Fitting a minibinder to a NifU domain

How does a small helical protein grip a surface made mostly of strands and loops, where aromatic rings lie among charged side chains? Covering the rings shields them from water, but any polar group buried along the way needs a new partner. That is the problem posed by this site on the NIF system FeS cluster assembly NifU N-terminal domain-containing protein from Mycoplasmopsis gallinacea.

The target sequence: MHFNPNDAREIIMSNYKKAKEHKNVFHFVSETCSDDIFLYAKFENDVLVDYDYTAKGCSVFLSATEIFLNLVKNKTRNQIKELYALFDQFINQENLTEEQVKSLGDLWVFFNVKTHLNRVACALLTPKNLEKL

The starting binder, 73 residues long: QSNEEVFTRIVARFSDEELEANFRQAESQLRRAARARRSGGSRARRRYFSRETREVYAIMRASILRRRARRRQ

Predicted starting complex, target first:
């Protein structure tokens, strides 16, 4: 039996990458207020197939977290990044098309939180951290 | 729902490989935070010792021990 070093390295690296993908519990905290979330997020083939969380903080943070996660379940990382970008633009009162506003679903309820800058950070905490995964 | 119920539900979903990986990550975080505290650690380091972090770590450890015990039956 011949042991090919290049084949061995490829198998090692493939299995190393698979092992790293099993890290799916995350802790996100606000730098400016007491908002805090422990998030389980499982991606399979670039799709968010499952999540669960426990969180504490203000009502804006908690409701935005629930609404955003429900919208992005079964979406790809790129779709999550796109929804985050639209939500960020919307909450900062940038003009969106009618179709873009429809894609926000219930996130529209945060239309007026910019007048409270701490509330903008609260609404965006979970989306901002999730899109980076 | 209590944090313990949520963490138990989350950990129950883990494959053995996921449990191992997340447990090692939490263990590493706790070690880093303990070292930082001895050197006068920052506010950020204190958050690694939050009650929630210790709770999920304990639940993962208990799950590891239970799975090992089942395999020995």
């Amino acid at each position: 039996m011949h042991f090919n070093p290049n084949d061995a390295r490829e198998i090692i690296m493939s299995n190393y990458k698979k092992a790293k993908e099993h890290k799916n519990v995350f802790h996100f905290v606000s730098e400016t207020c007491s908002d805090d979330i422990f998030l389980y997020a499982k991606f399979e083939n670039d799709v968010l197939v499952d999540y669960d969380y426990t969180a504490k903080g203000c009502s804006v943070f908690l409701s935005a977290t629930e609404i955003f996660l429900n919208l992005v379940k079964n979406k790809t990382r790129n779709q999550i990044k796109e929804l985050y970008a639209l939500f960020d633009q919307f909450i900062n009162q940038e003009n969106l098309t009618e179709e873009q506003v429809k894609s926000l679903g219930d996130l529209w309820v945060f239309f007026n939180v910019k007048t409270h800058l701490n509330r903008v950070a609260c609404a965006l905490l979970t989306p901002k951290n999730l899109e980076k995964l | 729902q209590s944090n313990e119920e949520v963490f138990t539900r989350i950990v129950a979903r883990f494959s053995d490989e996921e449990l191992e990986a997340n447990f090692r990550q939490a263990e590493s975080q706790l070690r880093r935070a303990a070292r930082a505290r001895r050197s006068g650690g920052s506010r950020a380091r204190r958050r690694y010792f939050s009650r929630e972090t210790r709770e999920v770590y304990a639940i993962m450890r208990a799950s590891i021990l239970r799975r090992r015990a089942r395999r020995r039956q």

All structures here are predictions, and the binding outcomes are computed from them rather than measured. Each round makes one or more replacements in the binder and compares the result with the baseline, the best design up to that point.

Problem: In the model, does Tyr48Arg favour binding or disfavour it?

Solution: It favours it strongly and becomes the baseline. Tyr48, in the binder's third helix, has no steady contact, whereas arginine forms a salt bridge with target Asp36. The pose shifts, and new contacts include binder Ile10 against target Phe38 and a hydrogen bond from binder Arg45 to the backbone of target Ser30. A long, positive side chain seems to suit this acidic spot.

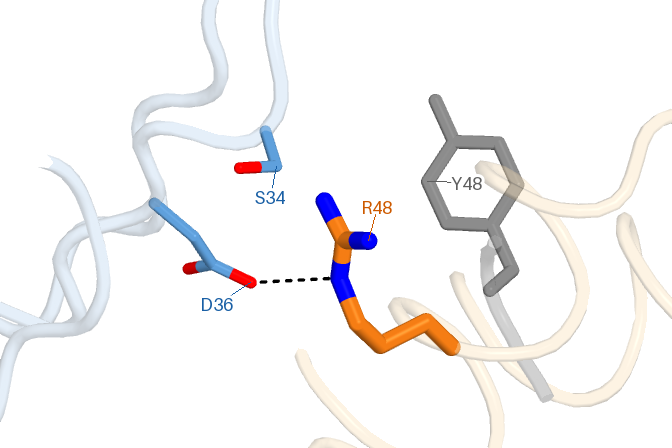
Tyr48Arg near target Ser34 and Asp36, with the old binder laid onto the new pose, the old side chain gray, the new one orange and target residues blue. Here and below, any dashes link polar atoms that lie close in one sampled model; the text goes by what most predictions agree on, which may be fewer bonds.

Problem: Is Phe49Gln predicted to strengthen or weaken binding?

Solution: It is predicted to weaken it greatly. Phe49, also in the third helix, rests against target His27, and with glutamine the binder finds no reliable placement. A flexible amide is probably a poor substitute for a broad ring against histidine.

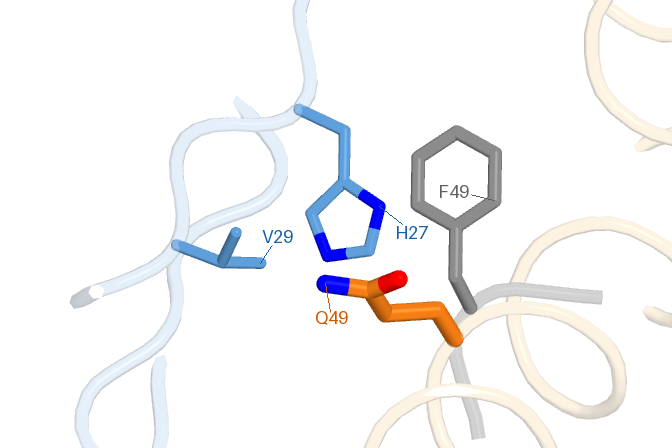
Phe49Gln beside target His27 and Val29.

Problem: Could you tell me whether Ile10Val tends to improve or spoil predicted binding?

Solution: It spoils it badly. From the first helix, Ile10 lies against target Phe38, Tyr40 and Asp52. Valine is just one carbon smaller, yet the model cannot settle on a complex, suggesting that the side chain needs its full reach.

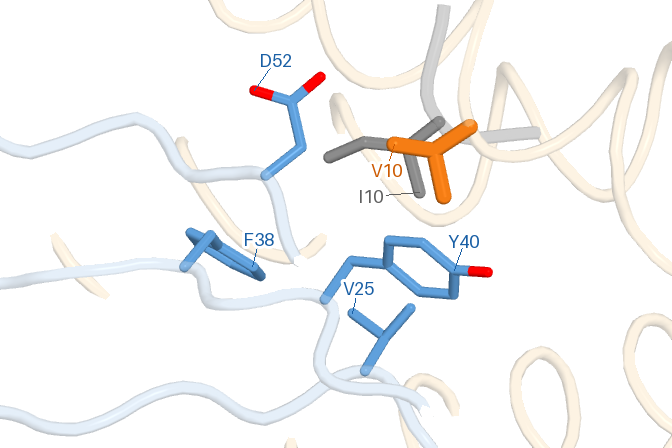
Ile10Val with target Val25, Phe38, Tyr40 and Asp52.

Problem: If we swap in Glu52Gly, does the modelled binder hold on any differently?

Solution: Yes, it loses some hold. Binder Glu52, in the third helix, packs against and hydrogen bonds to target His27, though it sits near the like charge of target Asp36. Glycine only grazes His27 and Phe38. Binder Arg45 and Arg48 gain hydrogen bonds to the target backbone, but Ile10 and Arg13 lose packing. These losses apparently outweigh any relief from repulsion, and the baseline stands.

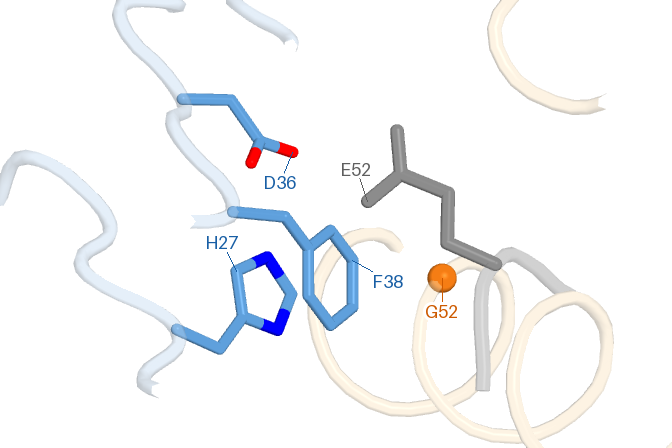
Glu52Gly near target His27, Asp36 and Phe38.

Problem: Does Glu18Ala favour or disfavour predicted binding?

Solution: It disfavours it sharply. Glu18, in the second helix, lies against target His22, hydrogen bonds to Asn24 and forms a salt bridge with Lys42. Alanine can make neither polar link, which may be why no convincing complex emerges.

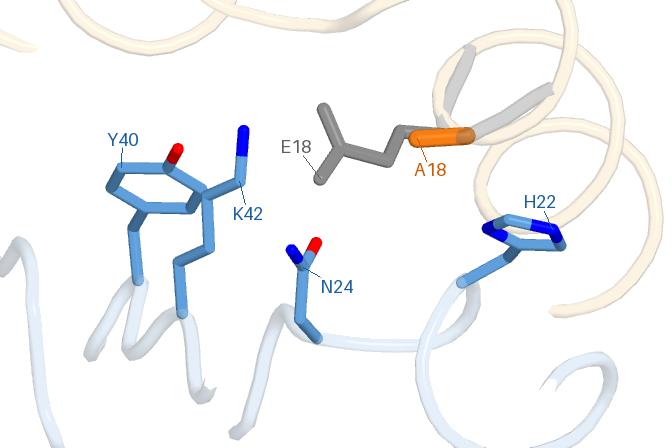
Glu18Ala laid onto the earlier pose, with target His22, Asn24 and Lys42.

Problem: Is Phe14Leu/Glu52Gly expected to strengthen or weaken binding?

Solution: It is expected to strengthen it, and both replacements enter the baseline. In the loop after the first helix, Leu14 covers target Val25 and Tyr40 as phenylalanine did, while Gly52 again gives up the hydrogen bond to target His27. Binder Phe49 gains packing on target Val29, and other contacts come and go. Since Glu52Gly alone does worse, the leucine probably supplies the benefit, by itself or in concert with the glycine.

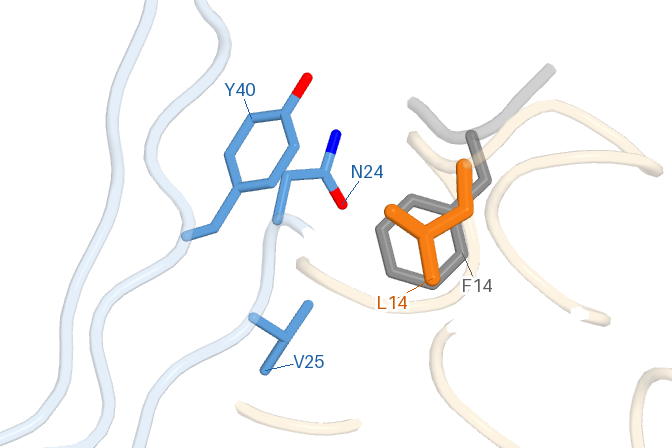
Phe14Leu beside target Asn24, Val25 and Tyr40.

Problem: Does Arg48His/Val56Asp tend to improve or spoil binding in the model?

Solution: It spoils it severely, leaving no dependable pose. In this baseline, binder Arg48 touches target Ser34 and hydrogen bonds to the backbone of Cys33, while binder Val56, further along the third helix, meets target Phe38. Histidine shortens the reach and aspartate puts a charge against a nonpolar ring, so either could be responsible.

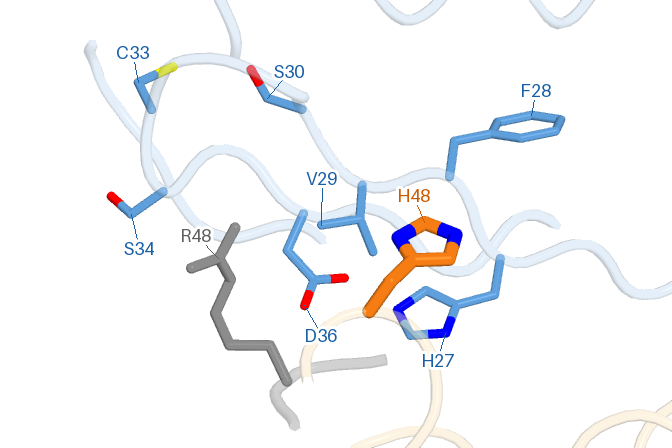
Arg48His laid onto the earlier pose, with target residues including Ser30, Cys33, Ser34 and Asp36.

Problem: With Ser15Asp, is the binder predicted to hold on any differently?

Solution: Yes, it holds on far less well. Neither serine nor aspartate makes steady contact from this loop position, yet the pose moves and binder Phe49 leaves target Val29. The contacts do not explain why, though the new charge might disturb the binder's own loop.

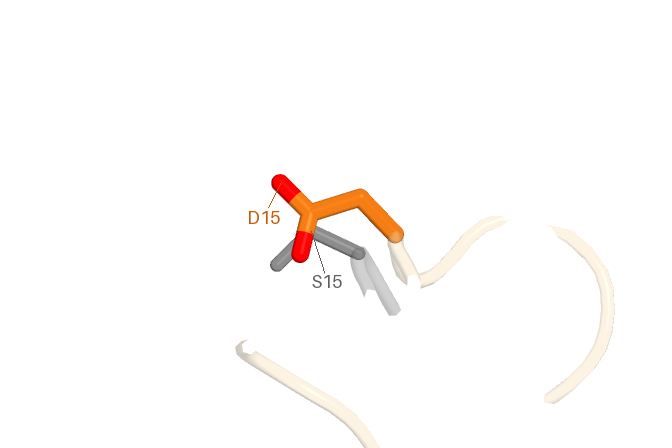
Ser15Asp with the old binder laid onto the new pose and no target residue close enough to draw.

Problem: Does Ile10Asn favour computed binding or disfavour it?

Solution: It disfavours it heavily. Ile10 now packs against target Tyr40 and Asp52, and asparagine leaves the binder's placement uncertain. Taken with the valine result, this suggests that the position needs both nonpolar character and sufficient size.

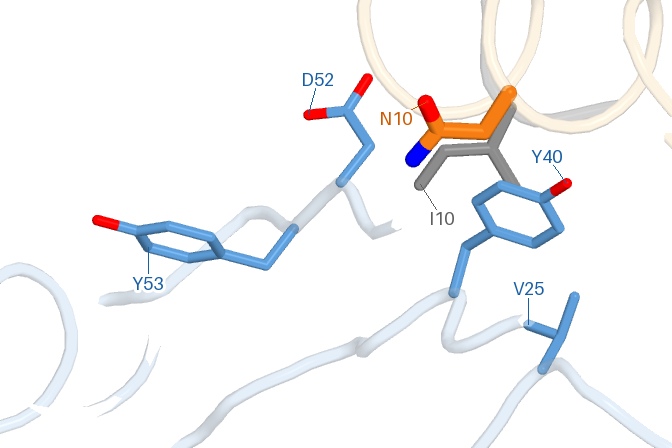
Ile10Asn laid onto the earlier pose, with target Val25, Tyr40, Asp52 and Tyr53.

Problem: Is Glu17Leu/Asn22Glu predicted to strengthen or weaken binding?

Solution: It is predicted to weaken it greatly, with no credible pose. Both positions are in the second helix. Glu17 leans on target His22, while binder Asn22 hydrogen bonds to the backbone of target His22, Asn24 and Val25. Glutamate cannot donate hydrogen bonds as an amide does, a plausible cause, but this pair does not separate the two effects.

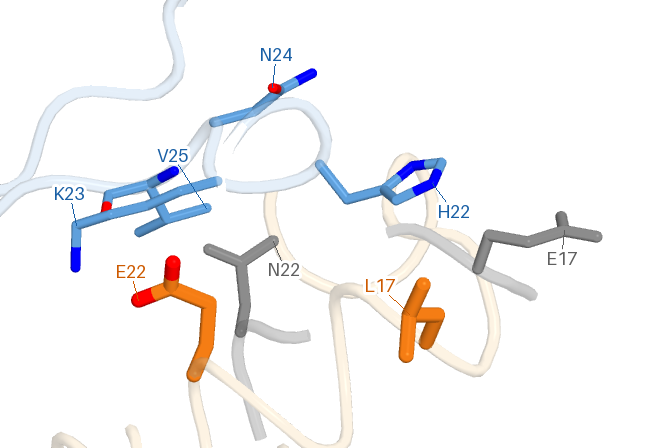
Glu17Leu/Asn22Glu with target His22, Lys23, Asn24 and Val25.

Problem: Could you say whether Leu14His tends to improve or spoil modelled binding?

Solution: It spoils it badly. Leu14 sits against target Val25 and Tyr40, and with histidine the model finds no clear way to dock. A rigid, polar ring is likely a poor match for that greasy patch.

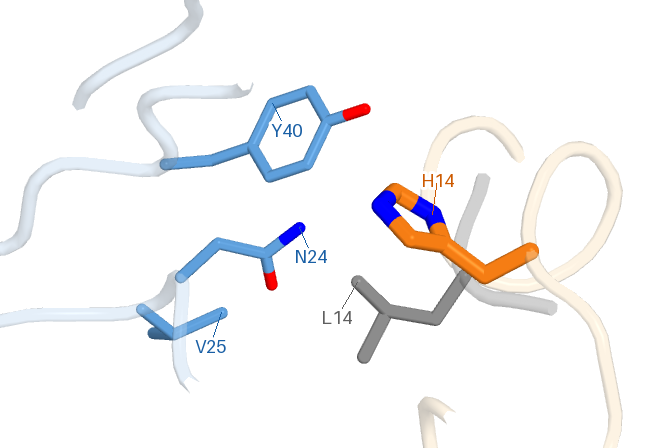
Leu14His laid onto the earlier pose, with target Asn24, Val25 and Tyr40.

Problem: If we swap in Glu18Gln/Arg45Met, does the predicted hold change?

Solution: Yes, it weakens greatly. Gln18 keeps the hydrogen bond to target Asn24 but loses the salt bridge to Lys42. In the third helix, Arg45 had gripped target Val29 and paired with Glu31, whereas methionine makes no lasting contact. Binder Phe49 also leaves target His27 and Val29. Losing the charge at 18 fits the alanine result, but either replacement could contribute.

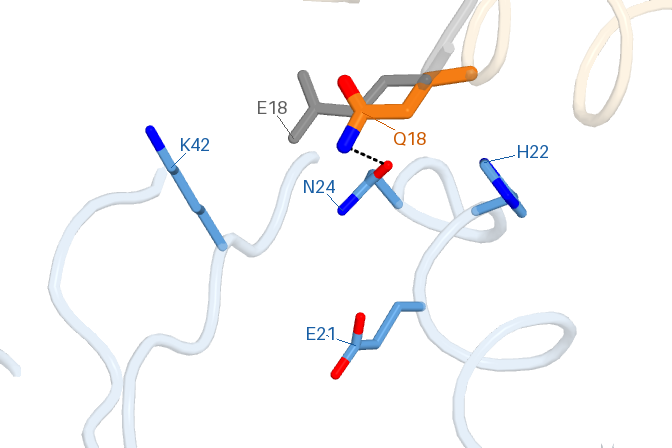
Glu18Gln near target Glu21, His22, Asn24 and Lys42.

Problem: Does Asn22Ala favour or disfavour binding in the prediction?

Solution: It disfavours it strongly, and no trustworthy pose remains. Alanine removes the amide through which binder Asn22 bonds to the target backbone at His22, Asn24 and Val25. Tested alone this time, the position looks like a polar anchor.

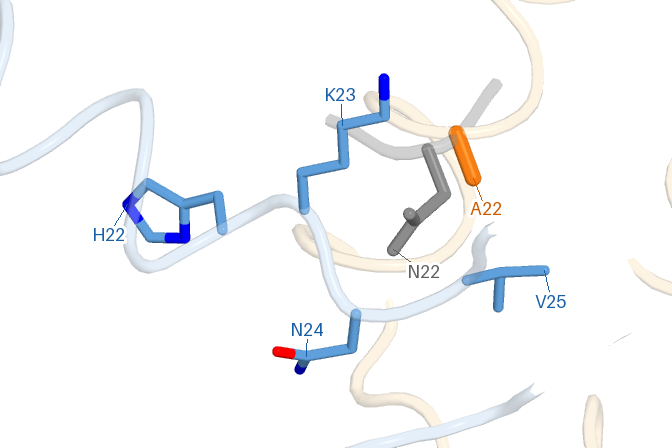
Asn22Ala beside target His22, Lys23, Asn24 and Val25.

Problem: Is Arg13Gln expected to strengthen or weaken binding?

Solution: It is expected to weaken it greatly. Arg13, in the first helix, lies on target Tyr40 and forms salt bridges with target Asp50 and Asp52. Glutamine is shorter and neutral, which probably explains why the model no longer places the binder with confidence.

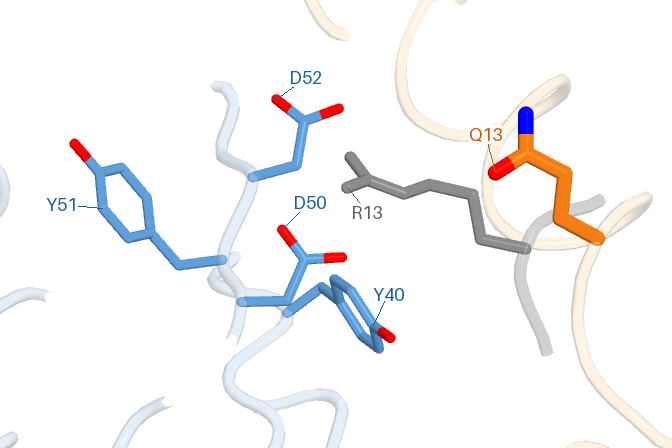
Arg13Gln laid onto the earlier pose, with target Tyr40, Asp50 and Asp52.

Problem: Does Phe7Leu tend to improve or spoil predicted binding?

Solution: It improves it and joins the baseline. Leucine keeps this first-helix position against target Phe38 and Thr54, and binder Met60 gains contact with target Val25. The partners at position 7 are unchanged, so a smaller side chain may simply let the helices settle better.

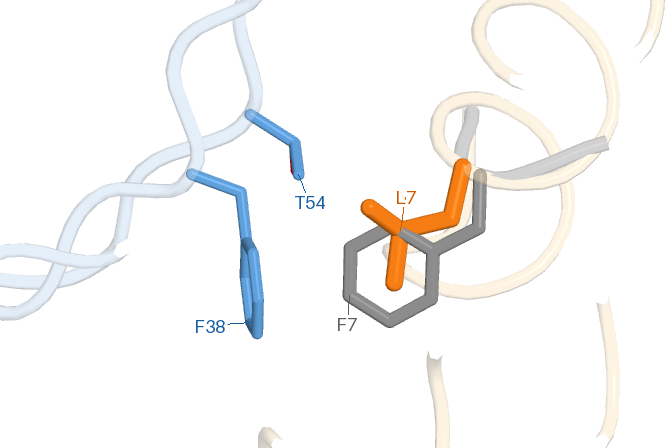
Phe7Leu against target Phe38 and Thr54.

Problem: With Val56Leu, does the modelled binder hold on any differently?

Solution: Yes, it holds on better, and the replacement is kept. Valine touches target Phe38, while the longer leucine reaches target Val25 too. The backbone of binder Phe49 gains a hydrogen bond to target His27, although binder Glu18 and Met60 lose some packing. Bridging the nonpolar residues is the likely advantage.

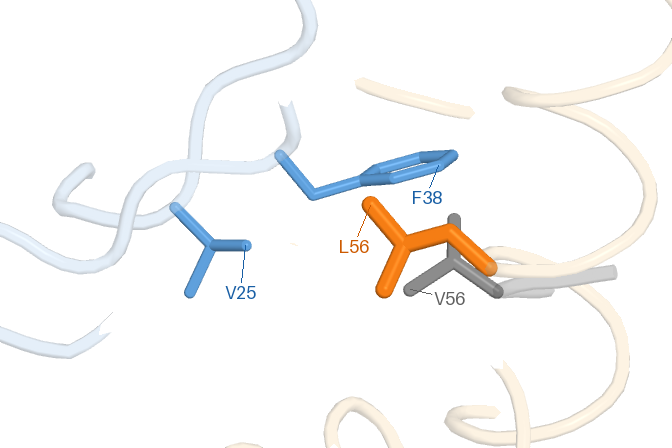
Val56Leu with target Val25 and Phe38.

Problem: Does Leu14Phe favour or disfavour predicted binding?

Solution: It disfavours it strongly. The restored ring meets target Val25 and Tyr40 just as leucine does, but despite new contacts elsewhere, the hydrogen bond between the backbone of binder Phe49 and target His27 disappears. The extra bulk may change how the binder sits. This reversal isolates position 14 and supports crediting leucine for the earlier gain.

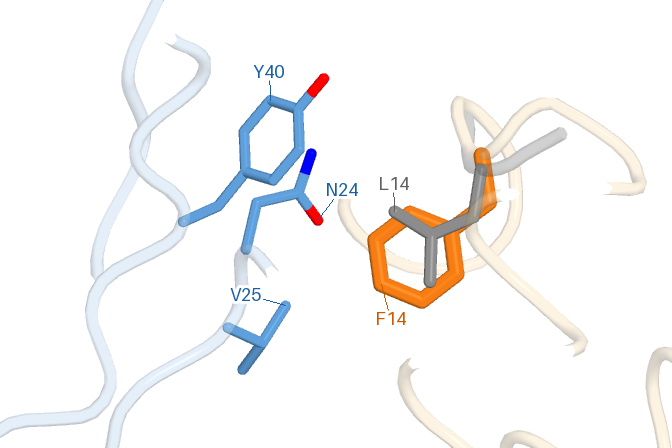
Leu14Phe beside target Asn24, Val25 and Tyr40.

Problem: Is Arg45Gln predicted to strengthen or weaken binding?

Solution: Neither; predicted binding stays about the same, and the baseline keeps arginine. Glutamine gives up the salt bridge to target Glu31 but lies against Val29, Ser30 and Glu31. Staying in touch with this stretch may matter more than the charge.

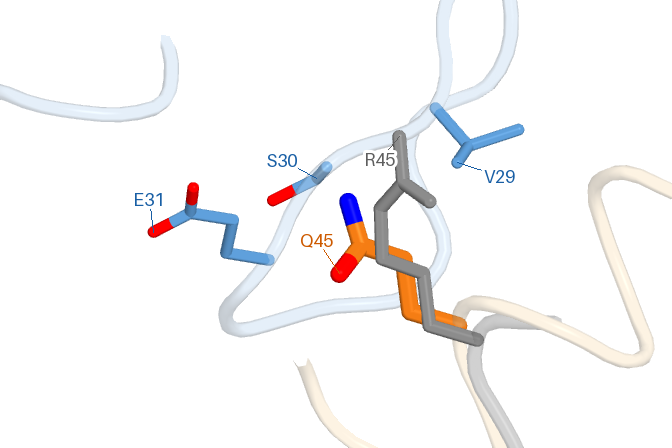
Arg45Gln with target Val29, Ser30 and Glu31.

The best design overall carries Phe7Leu/Phe14Leu/Tyr48Arg/Glu52Gly/Val56Leu. It is predicted to bind far better than the starting binder, with a confidently modelled interface.

Its sequence: QSNEEVLTRIVARLSDEELEANFRQAESQLRRAARARRSGGSRARRRRFSRGTRELYAIMRASILRRRARRRQ

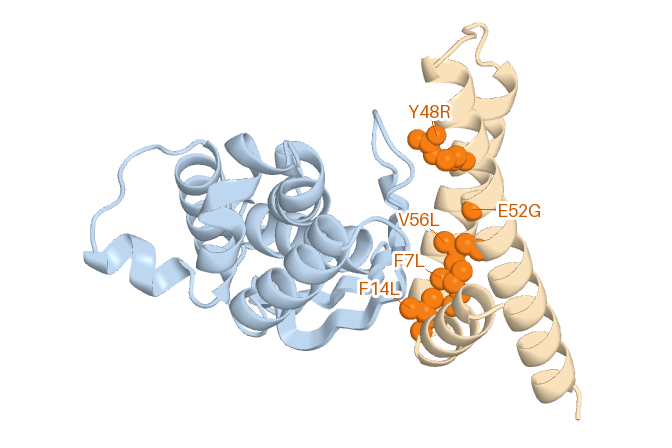
The whole final complex, with the target pale blue, the binder pale orange and side chains that differ from the start as orange spheres.

So what does this target want? The predictions favour well-fitted aliphatic side chains over its Val25, Phe38 and Tyr40: leucine at binder positions 7, 14 and 56, and isoleucine at 10. Binder Phe49 adds a ring against target His27 and Val29.

Around that core, they favour matched polar groups: binder Arg13 for target Asp50 and Asp52, binder Glu18 for target Lys42, binder Asn22 for the target backbone from His22 to Val25, and binder Arg48 for the loop around target Ser30 and Cys33. Binder position 45 accepts arginine or glutamine, while Gly52 is carried along with no evidence that it helps alone.

The predictions argue against phenylalanine at binder positions 7 and 14, a smaller side chain at 10, polar substitutes at 10, 14 and 49, and stripping the charge or amide from 13, 18 or 22. They also warn against aspartate at 15, even though that position makes no steady contact with the target.